# Designing a minibinder against an SMI1/KNR4 family protein

The target is an SMI1/KNR4 family protein from Bacillales.

Target sequence: MVSIESSNKKATSAAIEDFEQRYNLKLAEDYKKFLLDFNGGYADPNVFKISEEQGESVLNTLYGLGIDDEYDELESVYESLDGIIPSDFISIADDSGGNQICLGVDDDYFGKVFVWIHDMEIEEDMDNMFLLADDFKLFLDNLYVE

Starting binder sequence: KREKLYEFLLKKLSRYNDEQLEAAIRMMVERRLPGNPDTDELVEAFKKAIKEEGGLEKFAKYYADGATKDIKEFEKQ

Here is the predicted structure of the unmutated complex.
């Protein structure tokens, strides 16, 4: 069982709906529950596997909606990465290497969790995207101790 | 765009505590130089370089781009 350490104010349903409407996107229900319950924070355990070739990584910060620290704030990160990560996704966390944990927000990838690796050479937009889990709850449940 | 990514990563790095910063450096070194026997020495060299004036900005550029794996090339920039 993963534990989330968070001192953030919990998100409200109204704030989440406002975010979705403002950016014309929809968040998966399990991720919204995480925002309502914790609104960001740190996971323990926190290791995840990317692939056999890419190895494993360490989850750093899960972002929170409307929190004071703009660099870990969900909307601020979304705007900072606009045009950088594929538009089918938003970033919901980072790892220790500066890579971004992304949640699918469109029909093709809805609710799926990927890692975006920031310093890979790519030919196509998804070349540096690696599937971690079919939904956010599973992504958290799969975290392990190194 | 590389410049926008650089600015994003610099902002994140500037707020890291010592433990987060060391983890970021170590992950970068291990991914770019897998199996390197001198990883601990490189990590300490990057930590030292970052504390110099302008060092974090230089590191963030190297970090964002992945352009070089050589500590000597980082130190020249």
């Amino acid at each position: 069982m993963v534990s989330i350490e968070s001192s953030n104010k919990k998100a409200t349903s109204a704030a989440i709906e406002d975010f979705e409407q403002r950016y014309n996107l929809k968040l998966a229900e399990d991720y919204k529950k995480f925002l309502l319950d914790f609104n960001g924070g740190y996971a323990d355990p926190n290791v995840f596997k990317i692939s056999e070739e890419q190895g494993e990584s360490v989850l750093n910060t899960l972002y929170g909606l409307g929190i004071d620290d703009e660099y870990d704030e969900l909307e601020s990160v979304y705007e900072s990465l606009d045009g950088i990560i594929p538009s089918d996704f938003i970033s919901i966390a980072d790892d220790s290497g500066g890579n971004q944990i992304c949640l699918g927000v469109d029909d093709d990838y809805f609710g799926k969790v990927f890692v975006w690796i920031h310093d890979m050479e790519i030919e196509e937009d998804m070349d540096n995207m690696f599937l971690l889990a079919d939904d956010f709850k599973l992504f958290l449940d799969n975290l392990y101790v190194e | 765009k590389r410049e926008k990514l650089y600015e994003f990563l610099l902002k994140k790095l500037s707020r890291y505590n010592d433990e987060q910063l060391e983890a970021a450096i170590r992950m970068m070194v291990e991914r770019r130089l897998p199996g390197n026997p001198d990883t601990d020495e490189l990590v300490e060299a990057f930590k030292k370089a970052i504390k110099e004036e302008g060092g974090l900005e230089k590191f963030a550029k190297y970090y964002a781009d992945g352009a070089t794996k050589d500590i000597k090339e980082f130190e020249k920039q």

All structures and outcomes here are computed predictions, and none has been measured in the lab.

1. The starting design is the first template. Its F8, in helix 1, nestles against target V77, S80, L81 and Q100. Does the swap F8P affect predicted binding? Result: it seems to, and binding weakens sharply. The variant cannot be placed on the target with confidence, so the template stays. Proline removes the aromatic ring and tends to break helices, and either effect could be responsible.

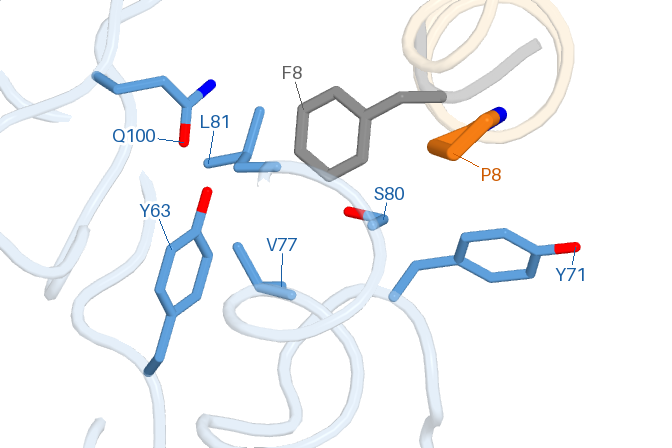
The F8P swap among target V77, S80, L81 and Q100, with the old side chain in gray, the new one in orange and target residues in blue. Dashes in these pictures mark polar contacts in a single prediction; only those that persist from model to model count as bonds in the text.

2. In the same helix, binder L9 rests against target G98 and H118, and binder K11 against target Y71. Do L9Q and K11I together help or harm predicted binding? Result: they help, and this variant becomes the template. Q9 hydrogen-bonds to H118 and the backbone of G98, while I11 keeps the contact with Y71. Elsewhere, binder Y63 stops packing against target G97. An amide may suit the polar groups around position 9, and isoleucine may suit a tyrosine ring, but neither swap can be credited alone.

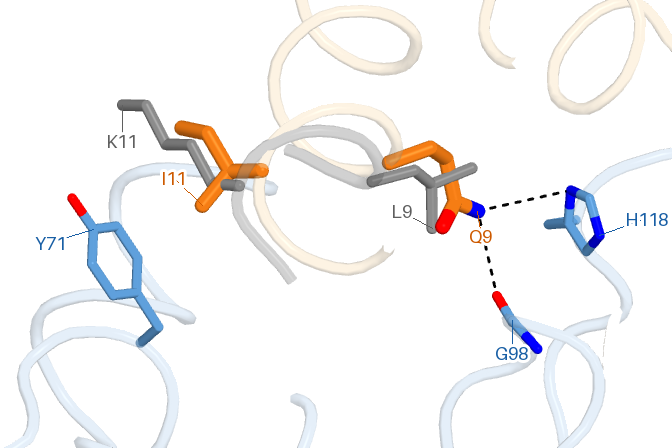
L9Q and K11I, shown with target Y71, G98 and H118.

3. Binder R31, in helix 2, hydrogen-bonds to target Q54. Is the R31E variant predicted to be a stronger binder than the template, or a weaker one? Result: a much weaker one, and the swap is dropped. The bond to Q54 disappears, and E31 sits close to target D119, where the two negative charges probably repel. Contacts shift farther away too: binder L5 leaves target I84, and binder K12 loses its hydrogen bond to target Y63.

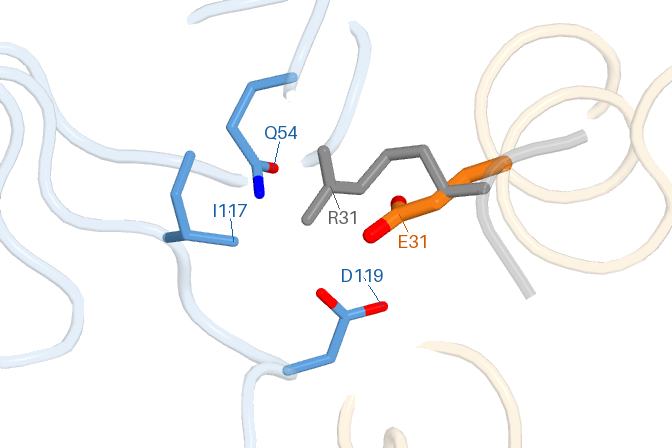
R31E beside target Q54, I117 and D119.

4. Binder K4, in helix 1, hydrogen-bonds to the backbone of target E79 and D82 and lies against S80 and I84. The binder's own Y63, in helix 4, bonds to the backbone of target G97 and G98 and packs against G98 and H118. Is predicted binding diminished with K4Y and Y63W? Result: yes, greatly, so the template is unchanged. Y4 only grazes I84, and W63 covers G97, G98 and H118 without the tyrosine's hydrogen bonds. The lost lysine contacts, the bulk of tryptophan, or both may account for the decline.

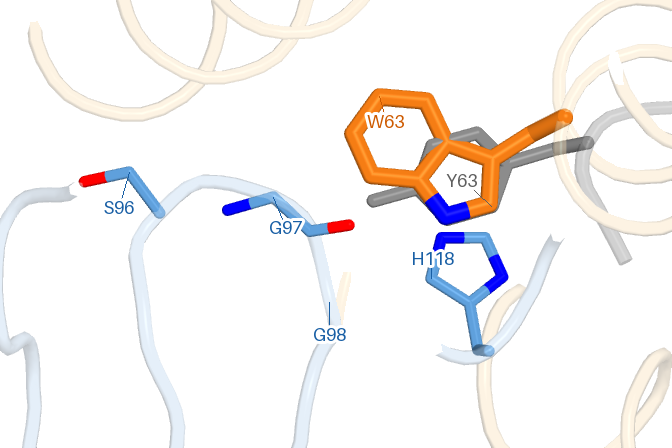
Y63W with target S96, G97, G98 and H118.

5. Binder K4 reaches the target backbone at E79 and D82, and binder R31 reaches target Q54. What would you anticipate from K4R with R31V? Result: a decline in predicted binding, and neither swap is kept. R4 still touches target I84 and bonds to the backbone of S80 and D82, but V31 finds no lasting partner. Among other shifts, binder Y16 gains hydrogen bonds to target N60 and D94, while binder F8 loses target Q100. Valine's inability to bond with Q54 is a plausible cost, though K4R may contribute.

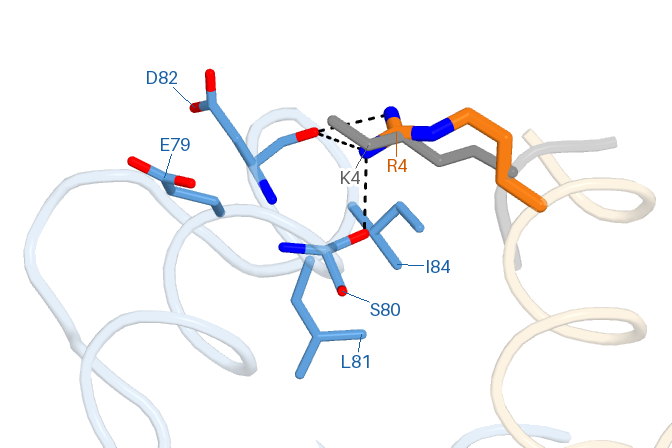
K4R alongside target E79, S80, L81, D82 and I84.

6. Binder Q20, in helix 2, only brushes target N60, while binder Y63 sits against target G98 and H118 and bonds to the nearby backbone. Do Q20G and Y63L give better predicted affinity than the template has? Result: no, far poorer, and the template stands. No reliable bound arrangement emerges, so there are no new contacts to interpret. Glycine may destabilize helix 2, and leucine may be a poor substitute for a flat ring.

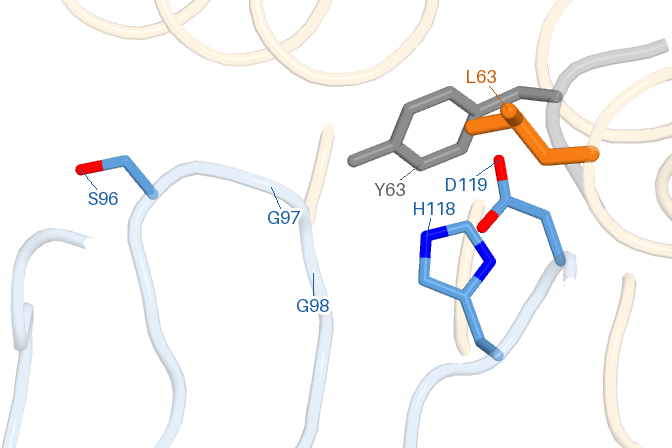
Y63L near target S96, G97, G98, H118 and D119.

7. Binder R15, in helix 1, forms a salt bridge with target D69 and leans on Y71, and binder R31 bonds to target Q54. Do R15V and R31V affect predicted binding? Result: they seem to, and it weakens, so both are set aside. V15 still touches Y71 but cannot form the salt bridge, and V31 again has no stable contact. Binder I11 also slips off Y71. The likely cost is removing two long, positive side chains from an acidic surface, although their shares cannot be separated.

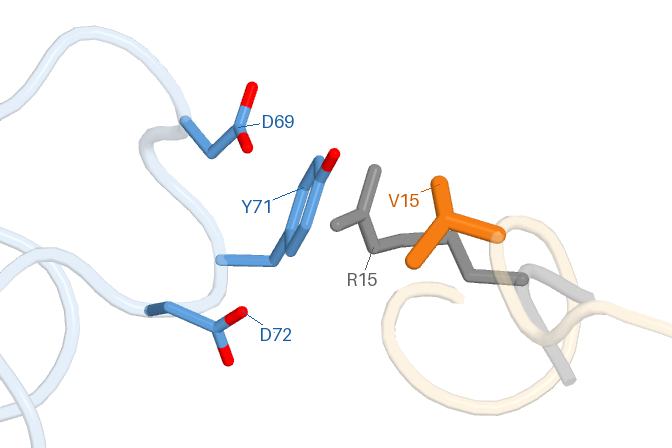
R15V with target D69, Y71 and D72.

8. Binder Q9 hydrogen-bonds to target H118 and the backbone of G98, and binder I11 lies against target Y71. Do Q9K and I11K help or harm binding in the prediction? Result: they harm it, and the template keeps Q9 and I11. K9 touches and bonds to H118 but misses G98, while the restored K11 still meets Y71. The lost backbone bond may matter, as may the return to a less hydrophobic residue at position 11.

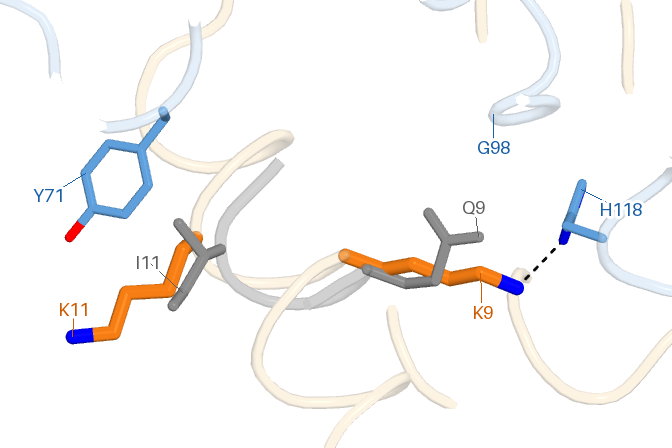
Q9K and I11K beside target Y71, G98 and H118.

9. Binder K12, in helix 1, forms salt bridges with target D72 and D94 and hydrogen-bonds to target Y63 and the backbone of Y71. Which better describes K12R, a stronger binder than the template or a weaker one? Result: a stronger one, as modelled, and it becomes the template. R12 keeps both salt bridges and the backbone bond, and now packs against target Y63 instead of bonding to it. Arginine's broad, flat guanidinium group probably serves several partners at once more easily than lysine's single amine.

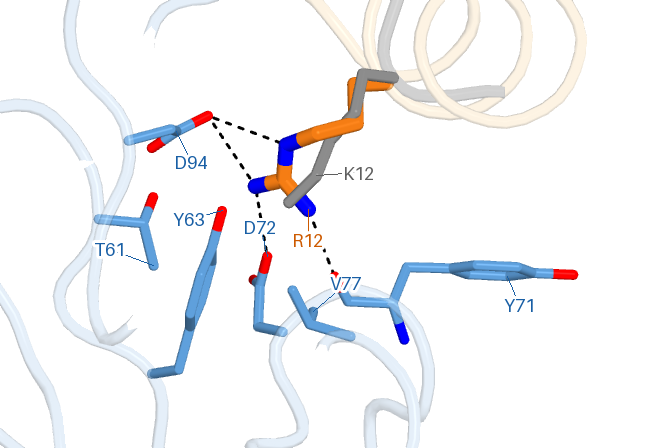
K12R among target Y63, Y71, D72 and D94.

10. Binder G66 sits in a loop and makes only glancing contact with target D119. Is predicted binding diminished in the G66K variant? Result: yes, diminished, so glycine stays. K66 rests against D119, but no salt bridge appears. That contact does not explain the decline; perhaps the loop needs a backbone shape that glycine adopts more easily.

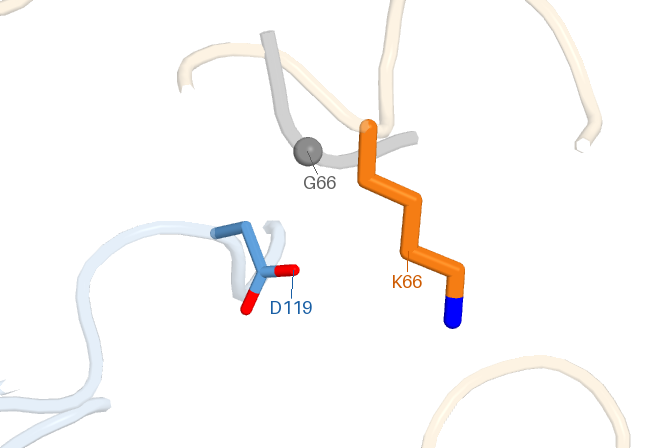
G66K next to target D119.

11. Binder K1, just ahead of helix 1, touches target I84, and binder F8 fits against target V77, S80, L81 and Q100. What would you expect from K1Y with F8D? Result: a steep decline in predicted binding, and the pair is discarded. The variant has no dependable placement on the target. Putting a short, charged aspartate against a partly hydrophobic patch is the likelier problem, though an effect of K1Y cannot be excluded.

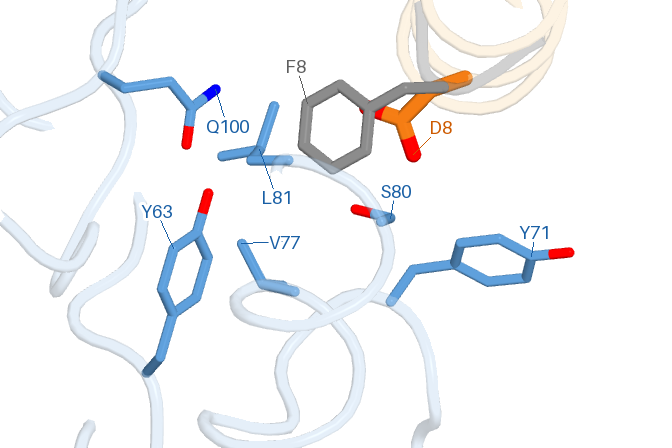
F8D facing target V77, S80, L81 and Q100.

12. Binder L5, in helix 1, packs against target I84 and W116. Binder Y63 bonds to the backbone of target G97 and G98 and touches G98 and H118. Do L5V and Y63F give better predicted affinity than the template has? Result: yes, better, and both join the template. V5 keeps the leucine's partners, and F63 lies against G97, G98 and H118 without those hydrogen bonds. Binder K1 gains a bond to the backbone of target I84, while binder K4 loses target E79 and S80. The tyrosine hydroxyl appears dispensable here, but the gain could come from either swap.

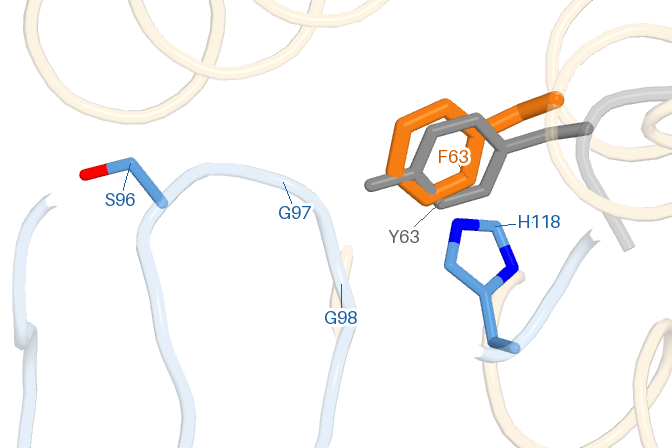
Y63F against target S96, G97, G98 and H118.

13. Binder F8 still spans target V77, S80, L81 and Q100. Does F8I affect how the binder is predicted to bind? Result: it seems to, with binding much weaker, so F8 remains. I8 makes only faint contact with S80 and L81. Being hydrophobic is apparently not enough, and the patch probably needs the reach and broad surface of the ring, which proline and aspartate also lack.

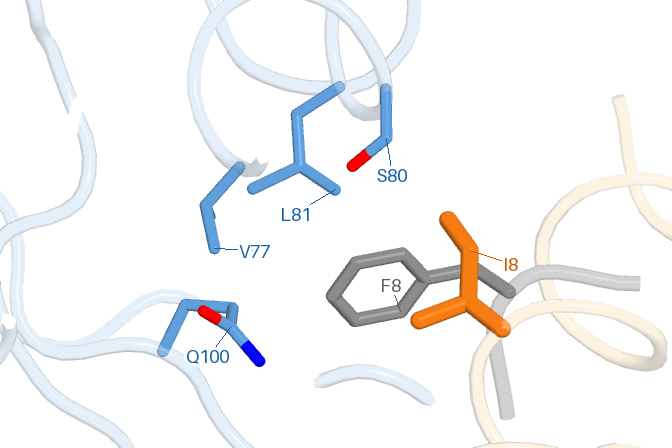
F8I with target V77, S80, L81 and Q100.

14. Binder A23, in helix 2, scarcely reaches target S96. Does A23Q help or harm predicted binding? Result: neither, really, and the template keeps alanine. The longer Q23 does settle against S96. It adds no hydrogen bond, however, and the extra contact may be too modest to matter.

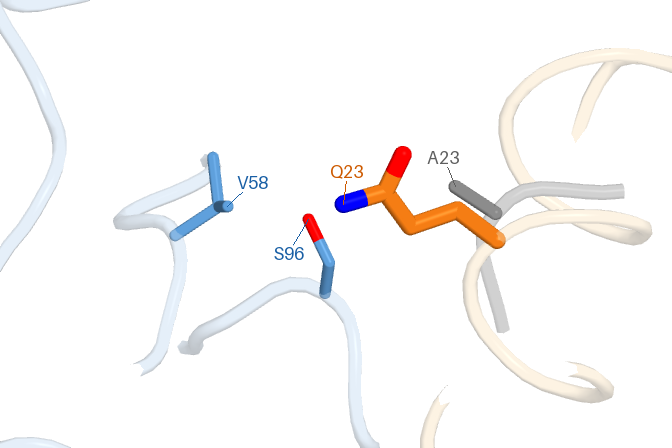
A23Q near target V58 and S96.

15. Along helix 2 from A23 and its light contact with target S96, binder R32 forms a salt bridge with target D119. Do A23V and R32T make a stronger binder than the template, or a weaker one? Result: a weaker one by prediction, and neither is carried forward. V23 packs against S96, but T32 has no consistent partner. Among other shifts, binder V5 loses target W116, and binder Q9 loses its bond to target H118. Since a larger residue at position 23 is tolerated in A23Q, the missing salt bridge is a reasonable suspect, though valine is also less suited to a helix.

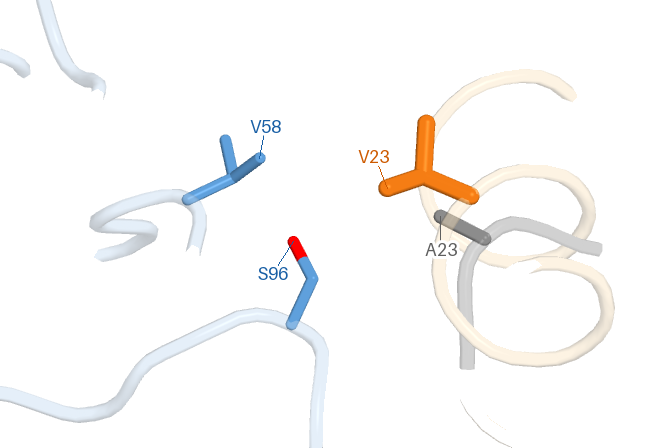
A23V near target V58 and S96.

16. Binder R2, in helix 1, hydrogen-bonds to the backbone of target H118, while binder M28, in helix 2, has no persistent target contact. Is predicted binding diminished with R2K and M28F? Result: no, it is about the same, and the template stays. K2 forms a salt bridge with target E121 instead, and F28 still lacks a steady partner. A few contacts appear elsewhere, including binder M27 against target V58, while binder Q9 loses its bond to H118. The gains and losses may simply cancel.

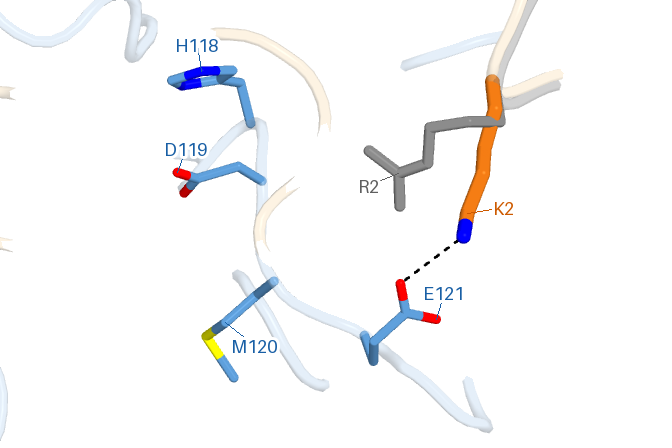
R2K with target H118, D119, M120 and E121.

The best design overall is variant 12, which carries L5V, L9Q, K11I, K12R and Y63F. It is predicted to bind far better than the starting design, and its interface is modelled with confidence.

Final binder sequence: KREKVYEFQLIRLSRYNDEQLEAAIRMMVERRLPGNPDTDELVEAFKKAIKEEGGLEKFAKYFADGATKDIKEFEKQ

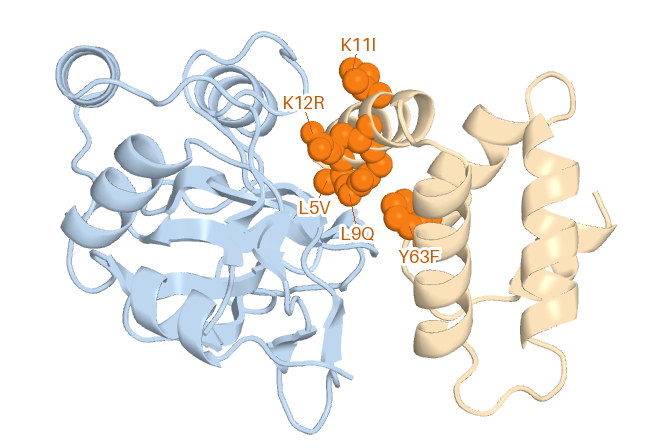
The whole final complex, with the target in pale blue, the binder in pale orange and side chains that differ from the start as orange spheres.

So what does this target want from a binder? Along helix 1, the predictions favor phenylalanine at position 8 against target V77, S80, L81 and Q100, and arginine at 12 bridging target D72 and D94. The best design surrounds these with valine at 5 against target I84 and W116, glutamine at 9 bonding to target G98 and H118, and isoleucine at 11 on target Y71. In helix 4, it lays phenylalanine at 63 over target G97, G98 and H118. Those last four choices are supported only as parts of paired swaps.

The predictions also favor keeping the binder's arginines at 15, 31 and 32, which meet target D69, Q54 and D119 respectively, along with lysine at 4 and glycine at 66. Binder positions 2, 23 and 28 show some tolerance. The clearest things to avoid are losing the ring at position 8 and placing a negative charge at 31. Variants that shorten those arginines, or put leucine or tryptophan at 63, also fare worse in the predictions, though always alongside another swap.